# Mutating a minibinder against an Arsenophonus NAD(P)H-binding protein

The target was an NAD(P)H-binding protein from unclassified Arsenophonus.

Target sequence: MKNTLADISNNSITFNTIGGKSADLTGNLNIIKSAETLNMRRLLLVTSVGCGDSWKYLSSKAKALFGMSIRHKSMVECCLKTSSLDYTILQPGGLLNLPATGNHQRIQLPQIGLVIRQDITIELSNITENKLTYQQTYTVIDPNLSFNMK

Starting minibinder sequence: MSKEMKKKILKLLRALEKAMEKLKKDGNYDLYDEAEDAFDELLEAAAGGYDDPGVQKAIERAKKLLKKFEKSQ

Co-folded model of the target and the binder:
């Protein structure tokens, strides 16, 4: 998913840091501070597998190629977890650009997998006002997808 | 881990991240590798991967690295 536009209507913000480059760290940290200052309650953050507890599942090749980006996303997660916001963090697996199927699953255990980019957008809609997801971090994968990459 | 401790760890992570950028730009790859290890250990601590002594060890490693970095400037 490209960086999602911040949706600040009705006290909610959604943003996606997966595609971020080096400049996104400071900007994303400032978004969290601004949301607190403006008394916005809800923040949905999309990062990636490899953040936080899932770092250990990354191969050495993945760490070499994406490690700094994932480290920056993990800092944003840490900042959000220290905030006053009602956050939910989604850590999607590898993103595929396929038509949405809705077959994705939101799970709490870190897991390697794939997921359709548009299904993450659907999941963000599903959880925006779901209080059971407040203060939670989830891996999002589609168990029907596999790493059959040439 | 308390929110106060996580905020302390975040400040150290930010300082380490800035140190890593400078060390890479300067070509000091030996100290960069040390900073990277300290950063990753501290992130693991923030994510709940260590008991209390492990968290404190990660914090002290980060502080030692930042002192070493400051002396190198």
């Amino acid at each position: 998913m490209k960086n999602t536009l911040a949706d600040i209507s009705n006290n909610s913000i959604t943003f996606n840091t997966i595609g971020g480059k080096s400049a996104d760290l400071t900007g994303n940290l400032n978004i969290i501070k601004s949301a607190e200052t403006l008394n916005m309650r809800r923040l949905l953050l999309v990062t990636s597998v490899g953040c936080g507890d899932s770092w250990k599942y990354l191969s050495s090749k993945a760490k070499a190629l994406f490690g700094m980006s994932i480290r920056h996303k993990s800092m944003v997660e840490c900042c959000l977890k220290t905030s006053s916001l009602d956050y939910t963090i989604l850590q999607p697996g590898g993103l595929l650009n396929l038509p949405a199927t809705g077959n994705h699953q939101r799970i709490q255990l870190p897991q390697i997998g794939l997921v359709i980019r548009q299904d993450i957008t659907i999941e963000l809609s599903n959880i925006t006002e779901n209080k059971l997801t407040y203060q939670q971090t989830y891996t999002v994968i589609d168990p029907n997808l596999s790493f059959n990459m040439k | 881990m308390s929110k106060e401790m996580k905020k302390k760890i975040l400040k150290l992570l930010r300082a380490l991240e800035k140190a890593m950028e400078k060390l890479k730009k300067d070509g000091n790859y030996d100290l960069y590798d040390e900073a990277e290890d300290a950063f990753d250990e501290l992130l693991e601590a923030a994510a709940g991967g260590y008991d209390d002594p492990g968290v404190q060890k990660a914090i002290e490693r980060a502080k030692k690295l930042l002192k070493k970095f400051e002396k190198s400037q």

All structures and binding outcomes below were computed rather than measured.

## A47G

In terms of predicted binding, A47G made the binder inferior to its parent, the starting design. Ala47, on the binder's second helix, had rested against the target loop residues Gly52 and Asp53. Glycine only grazed Asp53, and binder Glu17 lost its contact with target Leu25. Removing the methyl group probably cost some packing, and glycine's flexibility may also have weakened the helix. Ala47 was kept.

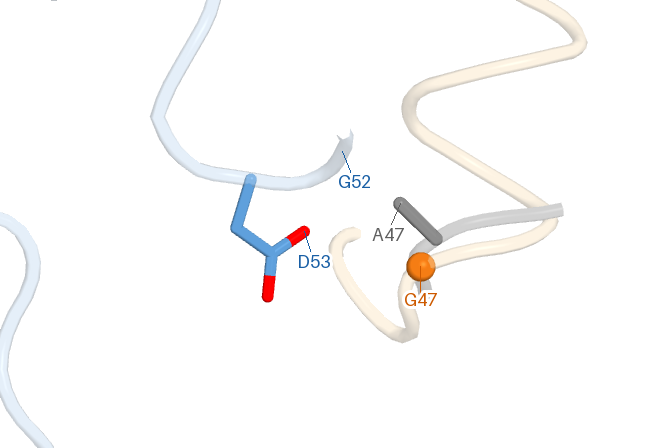
A47G beside target Gly52 and Asp53, with the old side chain in gray, the new one in orange and target residues in blue. Dashes in these pictures mark polar contacts in a single prediction; the text follows the consensus of the predictions, so the two can differ.

## D40S

The short version for D40S: likely much worse binding than the parent. Asp40, on the binder's second helix, had formed a salt bridge with target Arg71. With serine, the binder could not be placed reliably on the target, so there were no new contacts to inspect. A short, neutral hydroxyl side chain presumably could not replace the charge pairing.

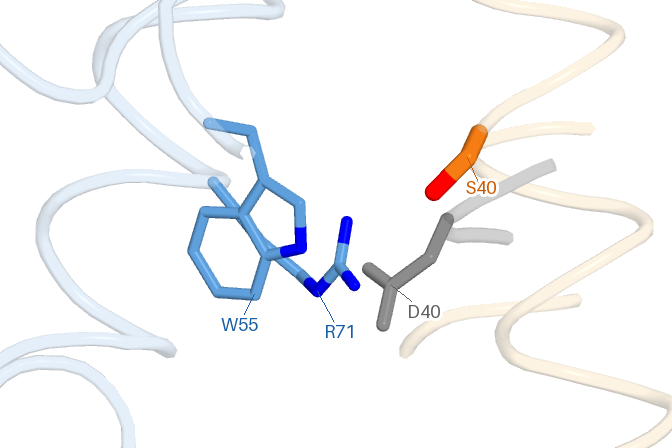
D40S near target Trp55 and Arg71.

## D40T

The D40T mutant was built from the same parent and was predicted to be by far the weaker binder. It too yielded no dependable arrangement of the complex. Threonine offered one more methyl group than serine but still no negative charge for target Arg71, which again suggested that the salt bridge mattered. Asp40 stayed.

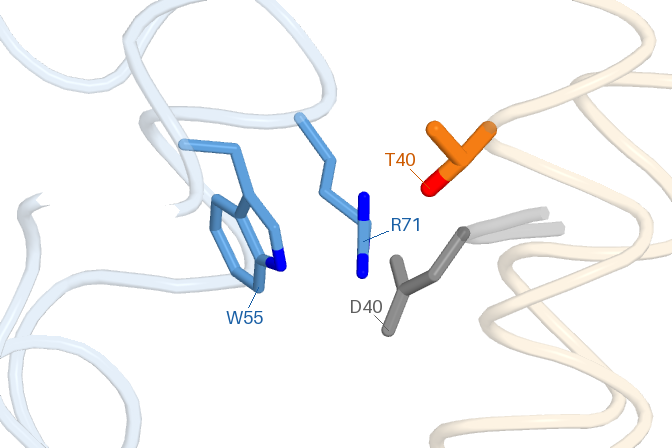
D40T with target Trp55 and Arg71.

## L43I

L43I likely made the design a much tighter binder than the parent. Leu43, on the binder's second helix, had lain against target Ser74. Isoleucine kept that contact and also reached target Gly52. Elsewhere, binder Glu44 gained a salt bridge with target Lys56, while binder Arg14 came near the similarly charged target Lys33.

Isoleucine is as large as leucine but branches closer to the backbone. That shape may have fitted better between the target's loop and helix, and the new salt bridge may have added to the gain. This mutant became the parent.

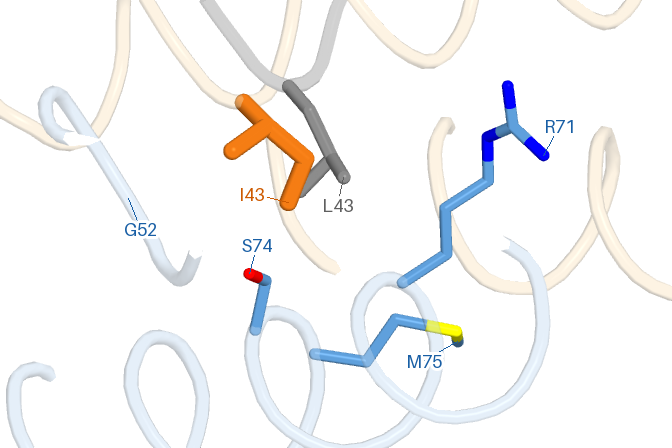
L43I among target Gly52, Arg71, Ser74 and Met75.

## L13I

Predicted binding after L13I was far weaker than that of the new parent. Leu13, on the binder's first helix, had touched target Met75, whereas the mutant had no trustworthy modelled position on the target. Branching near the backbone may have disturbed the helix or its packing, although no contacts were available to confirm this. The same exchange had thus given opposite results at two sites, and Leu13 was retained.

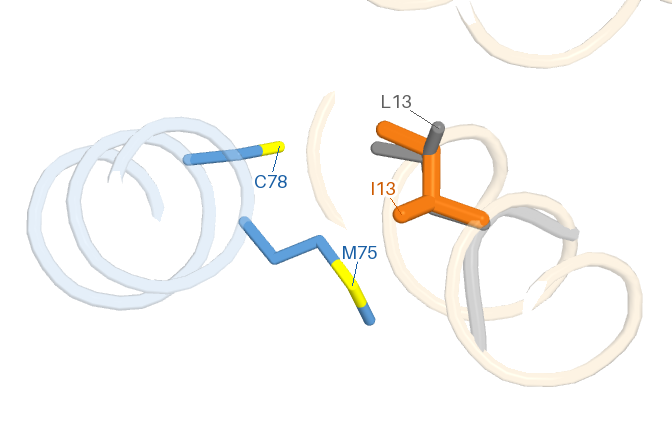
L13I laid onto the parent's pose, beside target Met75 and Cys78.

## A47N

For binding the target, A47N presumably left the design on par with the parent. Asparagine kept alanine's contact with target Gly52, gave up the one with Asp53 and formed a hydrogen bond to target Lys81. Binder Arg14 also no longer sat close to target Lys33. The gains and the lost packing may have cancelled out, and the mutation was not carried forward.

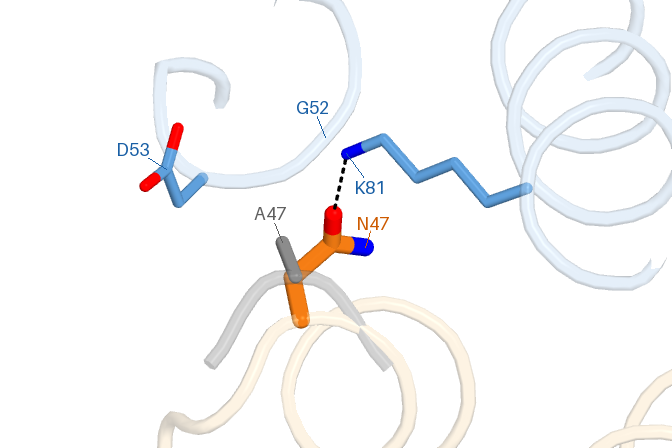
A47N with target Gly52, Asp53 and Lys81.

## L13W

In short, L13W likely bound far worse than the parent. Where leucine had met target Met75, tryptophan spread across Ser74, Met75 and Cys78. Binder Lys6, Leu10 and Ile43 also gained contacts with target Cys78, Met75 and Trp55, respectively. However, binder Glu17 lost its packing against target Leu25 and Met75, and Ile43 left target Ser74. The bulky ring seemed to win new contacts at the expense of a better existing fit, and the parent stood.

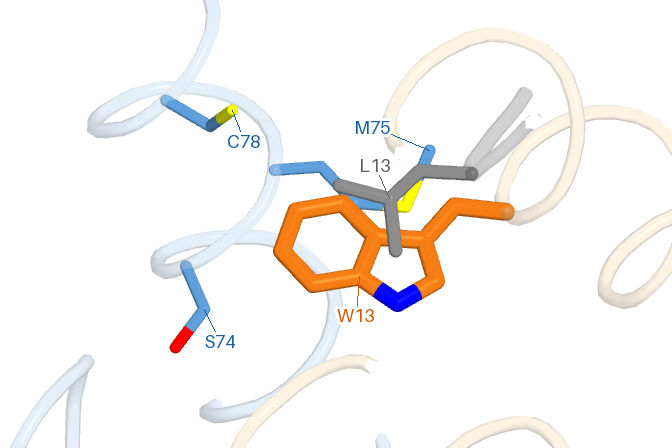
L13W against target Ser74, Met75 and Cys78.

## L13Q

Built from the same parent, the L13Q mutant was computed to be much the weaker binder. Glutamine still touched target Met75, but the surroundings rearranged. Binder Leu10 exchanged target Cys78 for Met75, Ile43 gained target Trp55 and Arg71, and Glu17 stopped packing against target Leu25 and His72. A polar amide was probably a poor substitute for leucine beside this nonpolar patch, so it was dropped.

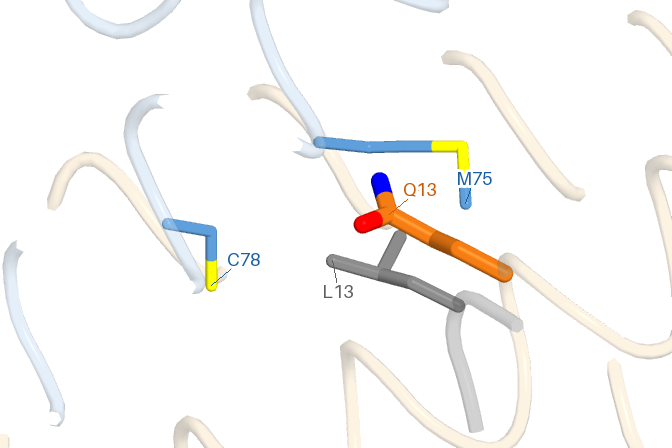
L13Q next to target Met75 and Cys78.

## D40V

D40V likely made the design a far looser binder than the parent, in which Asp40 both leaned on target Trp55 and paired with Arg71. Valine preserved only the Trp55 contact, and the binder shifted on the target. Target Arg71 now formed a salt bridge with binder Glu17 and touched binder Met20, while binder Arg14 hydrogen-bonded to target Thr26.

Meanwhile, binder Lys3, Lys7 and Leu10 lost their respective contacts with the target's Ser83 backbone, Thr82 and Cys78. Taken with the serine and threonine results, this suggested that the charge of Asp40 helped hold the whole binder in register. The aspartate was kept.

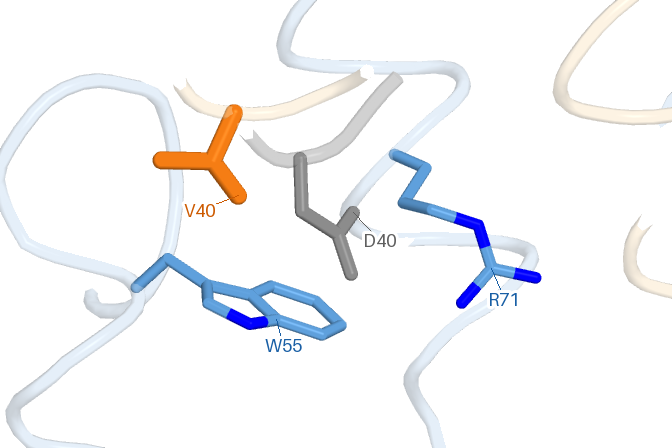
D40V beside target Trp55 and Arg71.

## R14L

Modelled binding after R14L was stronger than the parent's. Arg14, on the binder's first helix, had touched target Leu29 and Met75 but held its positive charge near target Lys33. Leucine kept only the Met75 contact. Relief of the repulsion, with a nonpolar side chain still facing the methionine, plausibly outweighed the lost packing. The L43I/R14L design became the parent.

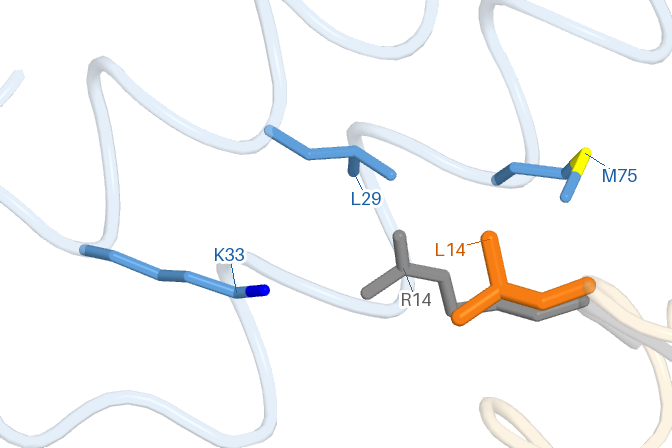
R14L with target Leu29, Lys33 and Met75.

## L13M

As a binder, the L13M mutant was presumably inferior to this parent. Leu13 had only brushed target Met75 and Cys78, and methionine settled more fully against Met75. Binder Leu10 gained a contact with target Met75 and Ile43 one with target Arg71, but the salt bridge from binder Glu44 to target Lys56 disappeared. That distant loss may have outweighed the added packing, and leucine stayed.

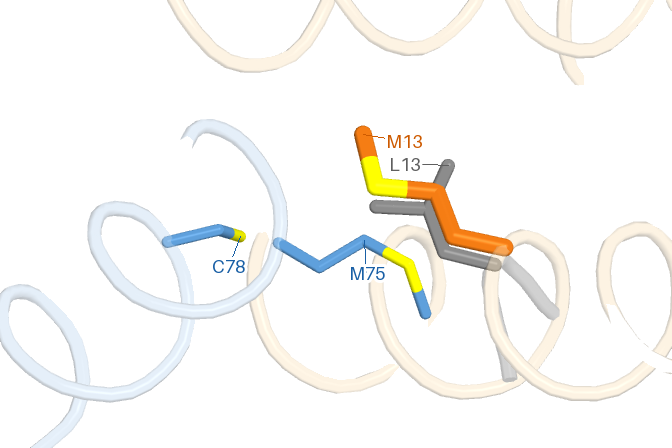
L13M near target Met75 and Cys78.

## A47I

The verdict on A47I: likely much worse binding than the parent. Isoleucine touched target Gly52 and Asp53 as alanine had. Yet binder Ile43 lost target Gly52, Glu44 lost its salt bridge to target Lys56, and Lys7 came away from target Thr82. The first two were the interactions that had appeared with L43I. A bulky, branched side chain may have propped the helix away from the target loop, and it was not adopted.

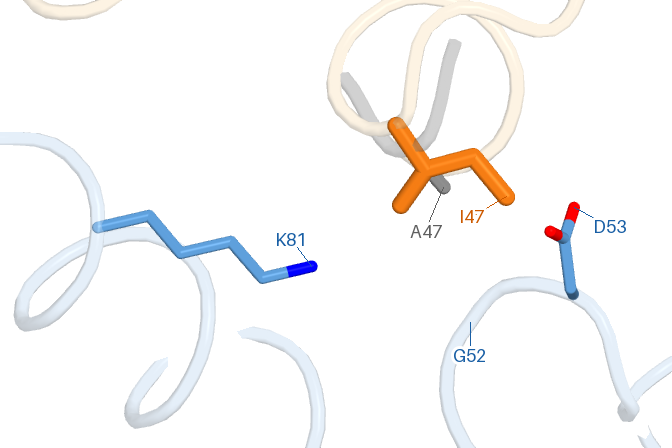
A47I beside target Gly52, Asp53 and Lys81.

## L14A

The L14A mutant, made from the same parent, was expected to be the weaker binder of the two. Leucine had sat against target Met75, which alanine scarcely reached, and binder Lys3 lost its hydrogen bond to the backbone of target Ser83. Being uncharged was apparently only part of what position 14 needed; it also seemed to require enough length to meet the methionine. Leu14 remained.

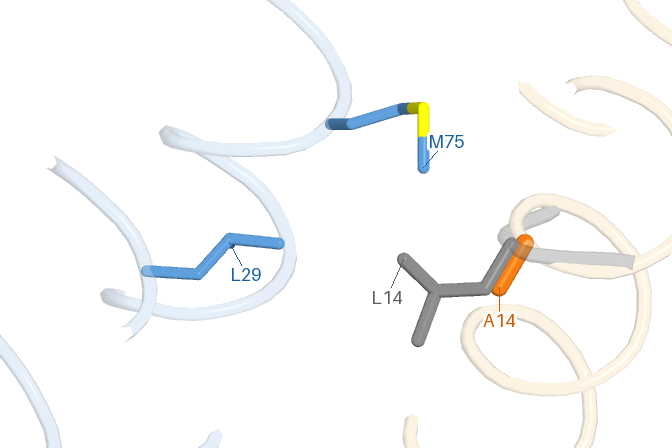
L14A with target Leu29 and Met75.

## A47S

A47S likely made binding neither tighter nor looser than the parent's. Serine preserved alanine's contacts with target Gly52 and Asp53 and added a hydrogen bond to the Asp53 backbone. A hydroxyl must give up bonds to water to make such a bond, which could explain the lack of net gain. The parent was unchanged.

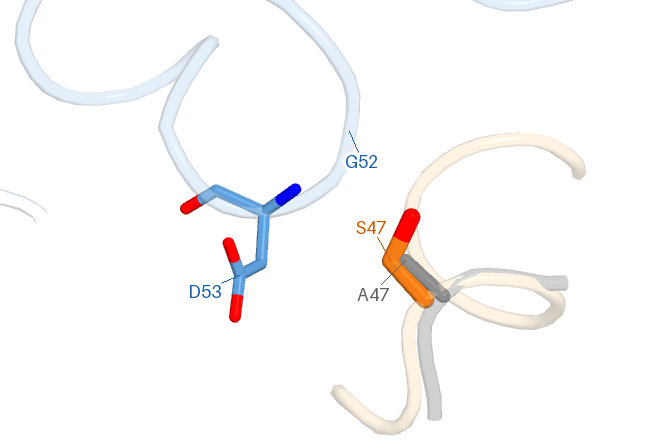
A47S against target Gly52 and Asp53.

## L14M

Predicted binding after L14M was about the same as the parent's. Methionine covered target Met75 as leucine had, while binder Leu13 gained packing with target Cys78 and binder Glu44 with target Asp53. These additions brought no clear benefit. The two similarly sized nonpolar residues appeared interchangeable here, and leucine was kept.

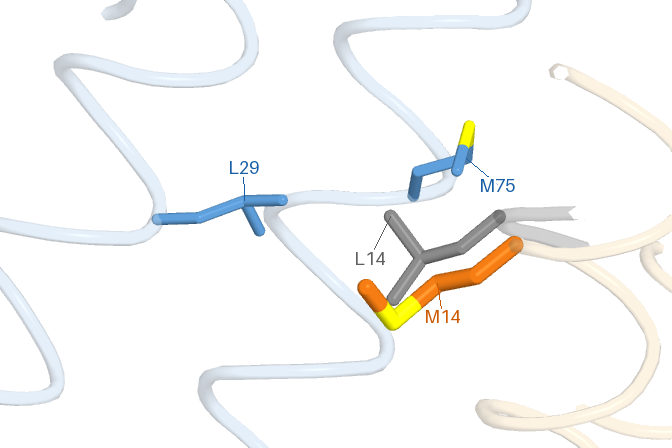
L14M near target Leu29 and Met75.

## F39Y

In terms of binding the target, F39Y presumably made the design far inferior to the parent. Phe39, on the binder's second helix, had nestled against target Arg71 and Met75. With tyrosine, no reliable binding arrangement emerged. The added hydroxyl may have lacked room or a hydrogen-bonding partner, though no contacts could show this. The mutation was discarded.

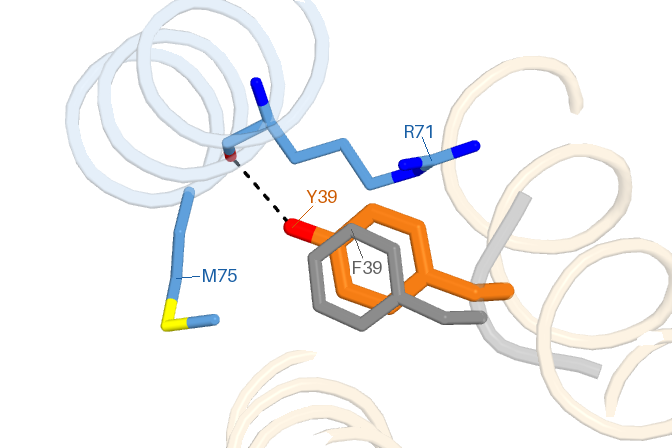
F39Y beside target Arg71 and Met75.

## The final design

The best design overall was R14L/L43I. It was predicted to bind far better than the starting design, and its interface was modelled with confidence.

Final sequence: MSKEMKKKILKLLLALEKAMEKLKKDGNYDLYDEAEDAFDELIEAAAGGYDDPGVQKAIERAKKLLKKFEKSQ

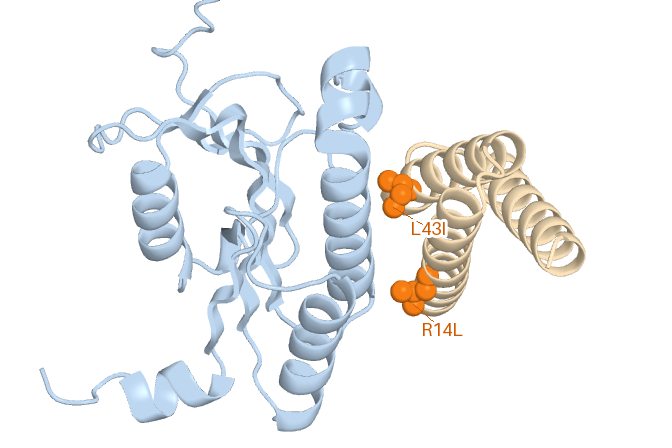
The whole final complex, with the target in pale blue, the binder in pale orange and the side chains changed by R14L/L43I as orange spheres.

## What the target wants from a binder

On the binder's second helix, the predictions favored aspartate at 40, paired with target Arg71, and phenylalanine at 39, against target Arg71 and Met75. They preferred isoleucine to leucine at 43, facing target Gly52 and Ser74. Position 47 accepted alanine, serine or asparagine beside the target loop. On the first helix, they favored leucine at 13 and a medium-sized nonpolar residue, leucine or methionine, at 14 against target Met75.

Other binder positions supported the modelled interface but were never mutated. Glu36 and Glu44 formed salt bridges with target Arg71 and Lys56, Glu17 hydrogen-bonded to target His72, Leu10 covered target Cys78 and Cys79, and Lys3 and Lys7 met target Thr82.

The predictions argued against neutral replacements at 40, tyrosine at 39, glycine or isoleucine at 47, arginine or alanine at 14, and every substitute tried at 13. Extra contacts alone were a poor guide, since several mutants gained them while losing established ones elsewhere.